# Mutating a minibinder against a coral Apple domain

The target was an Apple domain-containing protein from Scleractinia, the stony corals, and the sequence used may represent a single domain. Its site combined a helical face with neighboring strands and loops.

Target sequence: MSYFQNILFIADNCRILQFLDAKDGSALEKHVIRTIALNSEHSCRVQCYLENACVSYNFGKRVAGDEVCELNNSTDIQHPDDLKPRVNFIYRGAEKKDLIGEKV

Starting 89-residue minibinder: NVNFKEYSEALQRLANMSRELDEIESIEEFERVLDEIMEEIADYYFAIVDELEDGEGLSEEEKRILKEYARDFAKIHPNGLRKYRRFEQ

All structures and outcomes described here were model predictions, unverified by experiment. Each candidate was built from and compared with the parent, the best design up to that point.

## Binder helix 2 across the site

The first candidate, R32T, L34S and M38I, was predicted to impair binding severely. In the parent, these positions lay against target H42, V46 and Y49, respectively. No reliable pose emerged, perhaps because shorter or branched side chains covered the target helix poorly.

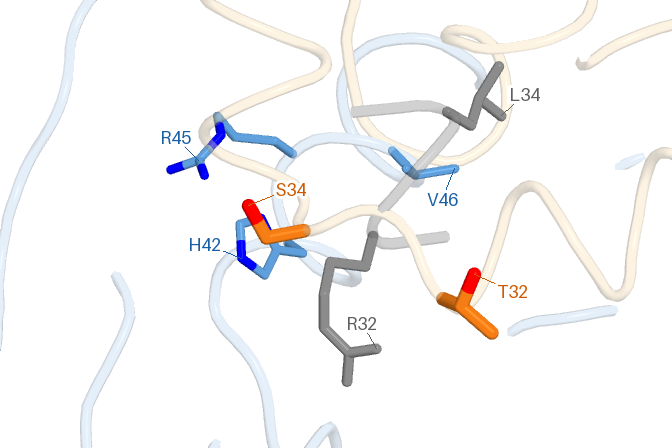
R32T and L34S overlaid on the parent pose near target H42, R45 and V46, with old side chains gray, new ones orange and target residues blue. Dashes in these pictures mark polar contacts in a single prediction; the description keeps to bonds found in a majority of the models.

M38A, A42G and F46N together were computed to be very unfavorable. They trimmed the side chains meeting target Y49, Q18 and, for F46, a patch spanning I16 to K97. The model could not place this candidate with confidence, leaving the individual effects unresolved.

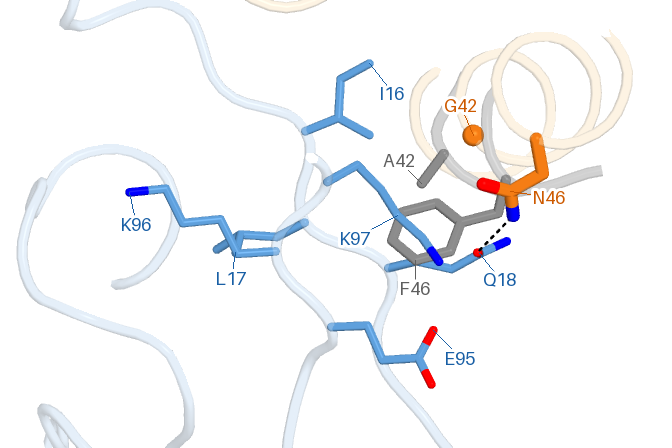
F46N and A42G beside target I16, Q18 and K97.

## Binder helices 2 and 3 at the target's helical face

Pairing A42G with L81F greatly impaired predicted binding. Binder A42 had rested on target Q18, and L81 on target L50. The pose became uncertain; a flexible glycine or a bulky ring could have been responsible.

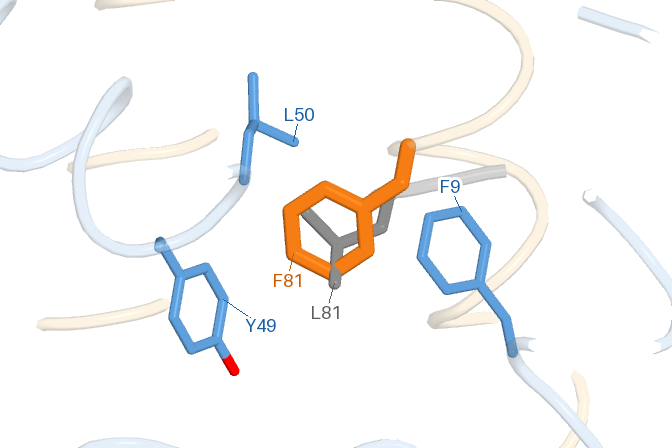
L81F near target F9, Y49 and L50.

I27L, E31I and Y84R were computed to be unfavorable. Position 27 made no lasting contact either way. Isoleucine 31 touched target H42 and S43 but lacked glutamate's hydrogen bond to S43. Arginine 84 kept neither tyrosine's packing on target V46 and L50 nor its hydrogen bond to Q47, and the binder shifted.

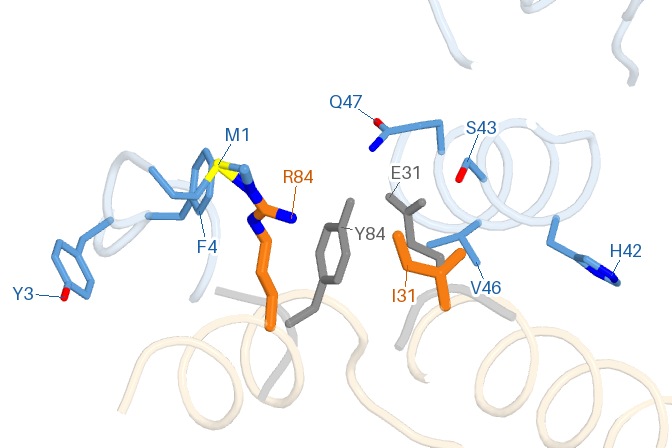
E31I and Y84R with target H42, S43, V46 and Q47.

For E39M with L81F, the prediction was a large impairment of binding. Binder E39 had only grazed target Y49, and no dependable pose showed the new contacts. This second loss involving L81F cast suspicion on the larger ring.

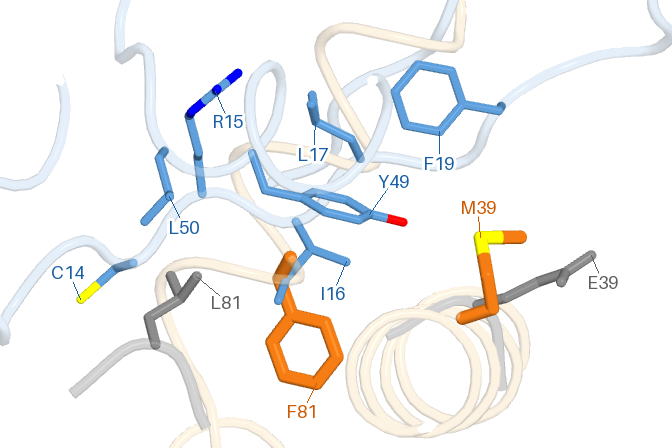
L81F and E39M overlaid on the parent pose near target I16, Y49 and L50.

## Binder helix 2 near target R45, K97 and V46

F4L, E39M and D50L were predicted to improve binding, and this candidate became the parent. Methionine 39 packed against target R45, whose aliphatic stem can accommodate a nonpolar neighbor. D50L gave up a salt bridge to target K97, which was apparently dispensable, while position 4 stayed off the interface. The new packing was a plausible, though unisolated, source of the gain.

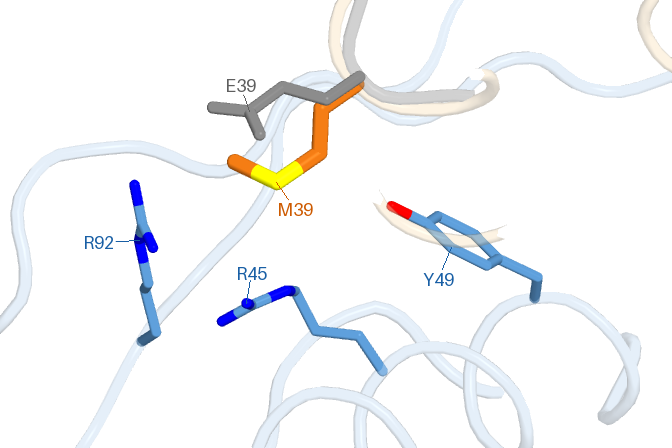
E39M among target R45, Y49 and R92.

The next candidate, F46N with G80A, was computed to be favorable and was carried forward. Asparagine covered less surface than phenylalanine but stayed against target Q18 and K97 and added a hydrogen bond to K97, a reasonable match for these polar residues. Binder Y45 replaced V49 in packing on K97. Alanine 80 had no stable target contact but may have steadied helix 3.

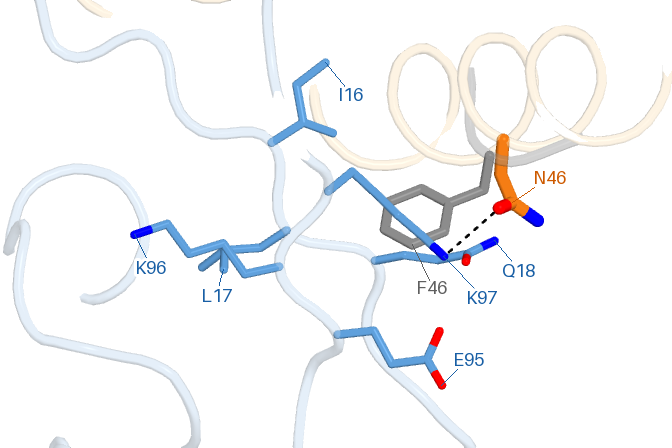
F46N with target I16, Q18 and K97.

E31L plus M38A was predicted to impair binding sharply. Leucine 31 retained target V46 but lost S43 and its hydrogen bond. Alanine 38 still reached target Y49, presumably covering less of the ring. A hydrogen bond from binder D35 to that tyrosine also disappeared, as did binder Y84's packing on V46.

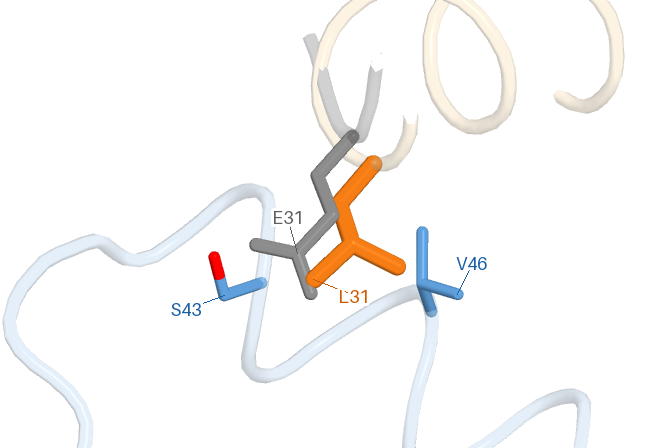
E31L beside target S43 and V46.

## Target H42 and the C-terminal segment

E28D with A74E improved predicted binding, giving a new parent. Aspartate 28 hydrogen-bonded to target H42, which glutamate had not engaged, while binder D35 lost its own bond to that histidine. Alanine 74 had merely brushed target I16 and L99; glutamate packed on L99 and hydrogen-bonded to the backbone of I100 and G101. A carboxylate suits exposed backbone amides, though either mutation could have contributed.

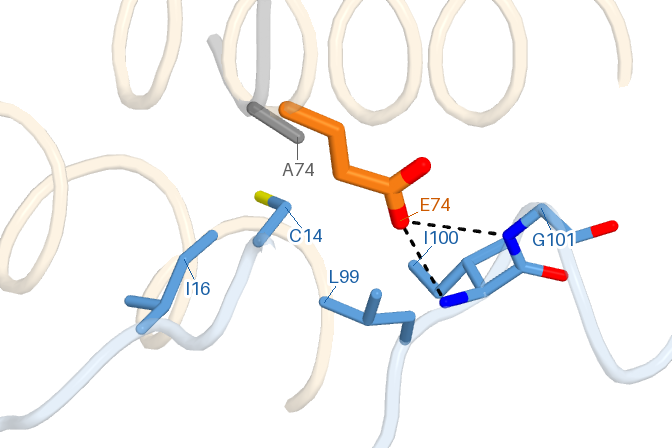
A74E with target L99, I100 and G101.

## Around target Y49 and I10

The combination of M38A, A42G and L81F was computed to be highly unfavorable. In the parent, L81 nestled among target I10, Y49 and L50. The binder now shifted, leaving positions 38 and 81 skimming target I7 and glycine 42 without a lasting partner. Binder E31 also came away from target S43 and V46.

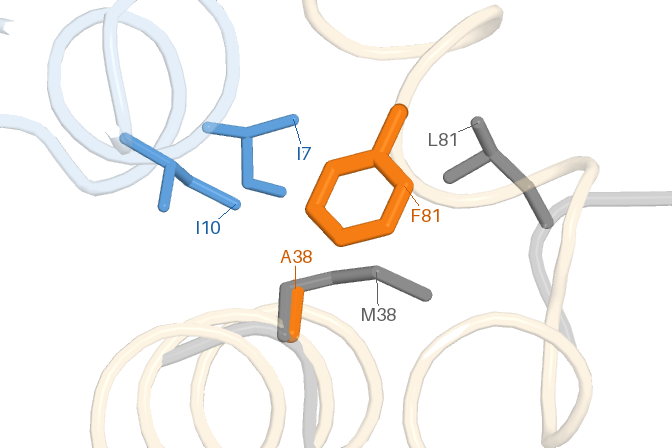
L81F and M38A near target I7 and I10, with the parent overlaid on the new pose.

M38R, L52V and L81V were predicted to impair binding. Arginine 38 kept target Y49 and added a salt bridge to D12, and valine 52 settled against target I100. However, valine 81 scarcely reached target I10, and binder contacts with L99 and I100 were rearranged. Lost hydrophobic packing may have outweighed the additions.

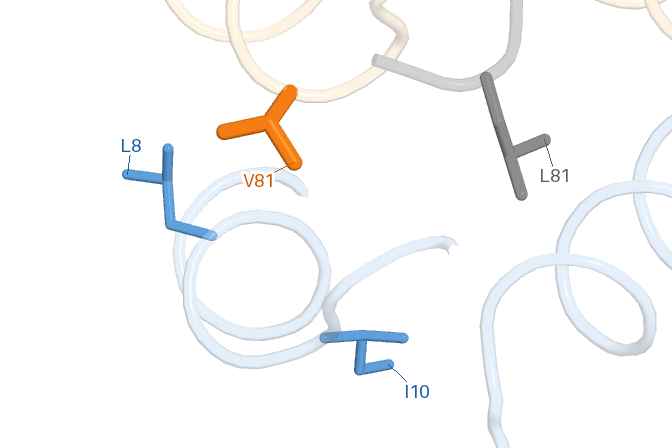
L81V near target L8 and I10, with the parent overlaid on the new pose.

## The rim and the target strand

D28S with E88Q was computed to be unfavorable. Serine lost the hydrogen bond to target H42, and glutamine no longer lay against target Y3. Binder D35 regained its bond to H42, apparently without compensating. Both mutations also removed a negative charge.

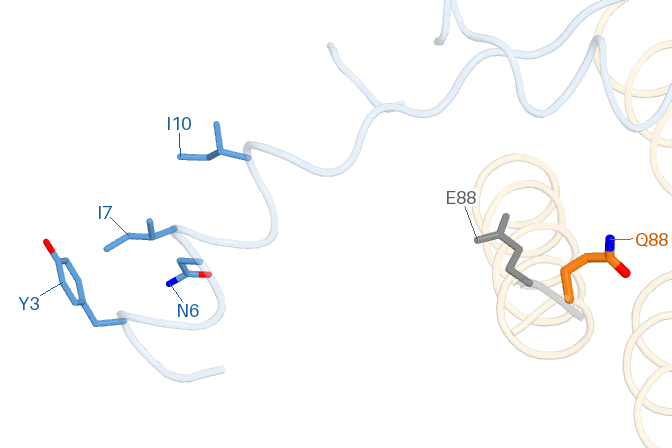
E88Q near target Y3, N6, I7 and I10.

A42G with E62Q left predicted binding essentially unchanged, so the parent was retained. Glycine only skimmed target I16, L17 and Q18, while binder I41 gained packing on I16; position 62 remained outside the interface. This tolerance suggested that A42G was not the main liability in earlier combinations, although the parent had differed in some.

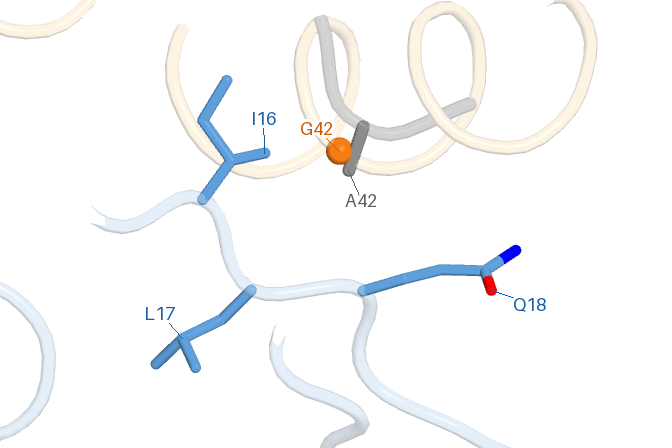
A42G beside target I16, L17 and Q18.

## Binder helix 3 and its neighbors

Combining I27L and L81F impaired predicted binding. Position 27 again had no persistent target contact. Phenylalanine 81 kept target Y49 and L50 but lost I10, suggesting that leucine's shape fitted better, although an internal effect of I27L could not be excluded.

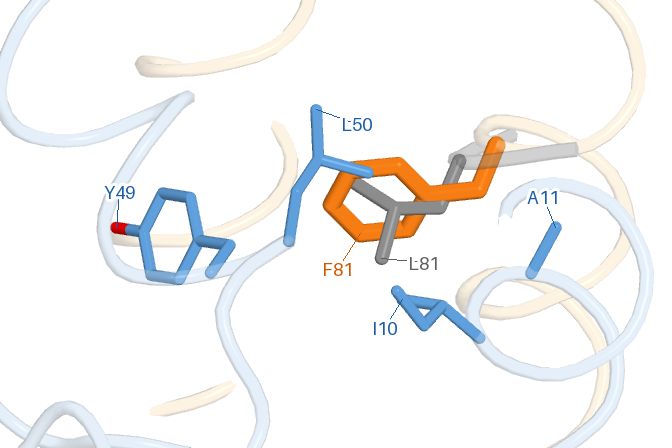
L81F among target I10, Y49 and L50.

E31K, E74R and H77L were computed to be strongly unfavorable. Lysine 31 preserved packing but not the hydrogen bond to target S43. Arginine 74 lost the bonds to the target I100 and G101 backbone, as expected when a donor replaces an acceptor. Leucine 77 touched target C14 and Y49 but could not reproduce histidine's bond to the R15 backbone. Binder L81 also left target Y49 and L50.

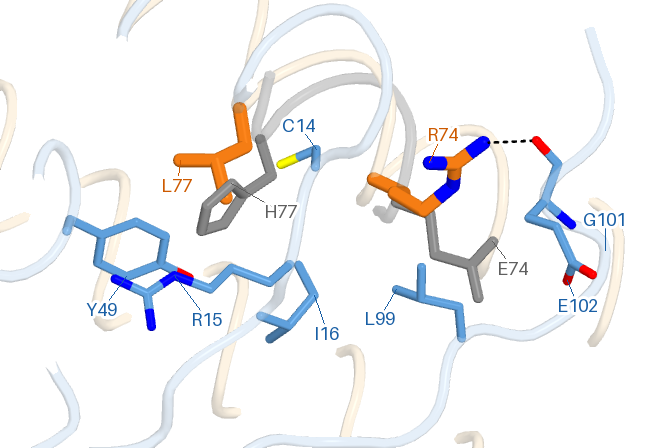
E74R and H77L with target C14, R15, Y49, L99 and G101.

M38I, A42R and E74Y brought a large predicted impairment of binding. Isoleucine 38 kept target Y49, arginine 42 lay on target I16 and Q18, and tyrosine 74 traded the backbone hydrogen bonds for packing on target I16 and L99. The pose moved, and binder D35 and M39 no longer packed on target R45, possibly because of the added bulk at 42 and 74.

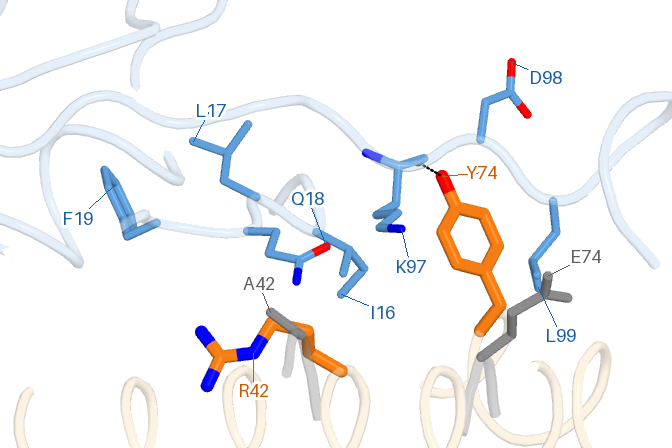
E74Y and A42R near target I16, Q18 and L99.

## What this target wants from a binder

The best design carried F4L, E28D, E39M, F46N, D50L, A74E and G80A. It was predicted to bind far better than the start, with a confidently modelled interface.

Final sequence: NVNLKEYSEALQRLANMSRELDEIESIDEFERVLDEIMMEIADYYNAIVLELEDGEGLSEEEKRILKEYARDFEKIHPNALRKYRRFEQ

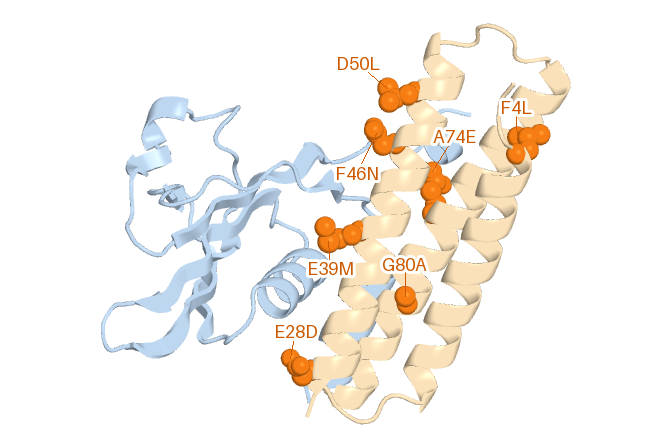
The final complex, with the target pale blue, the binder pale orange and side chains differing from the start as orange spheres.

The predictions favored a hydrophobic center: binder L34 on target V46, M38 on Y49, L81 among I10, Y49 and L50, and Y84 over V46 and L50. Binder M39 added packing on target R45, and Y45 covered I16, L99 and I100.

Around this center, they favored precisely placed polar groups: binder D28 for target H42, E31 for S43, D35 for R45 and Y49, N46 for K97, and E74 and H77 for exposed backbone. Binder E88 met target Y3 at the rim, and position 42 suited a small residue.

The models argued against changing leucine's size at binder position 81, replacing M38 or Y84, adding bulk at 42, and removing hydrogen-bonding groups at 28, 31, 74 or 77. Because every candidate combined mutations, these preferences remained inferences from groups of changes.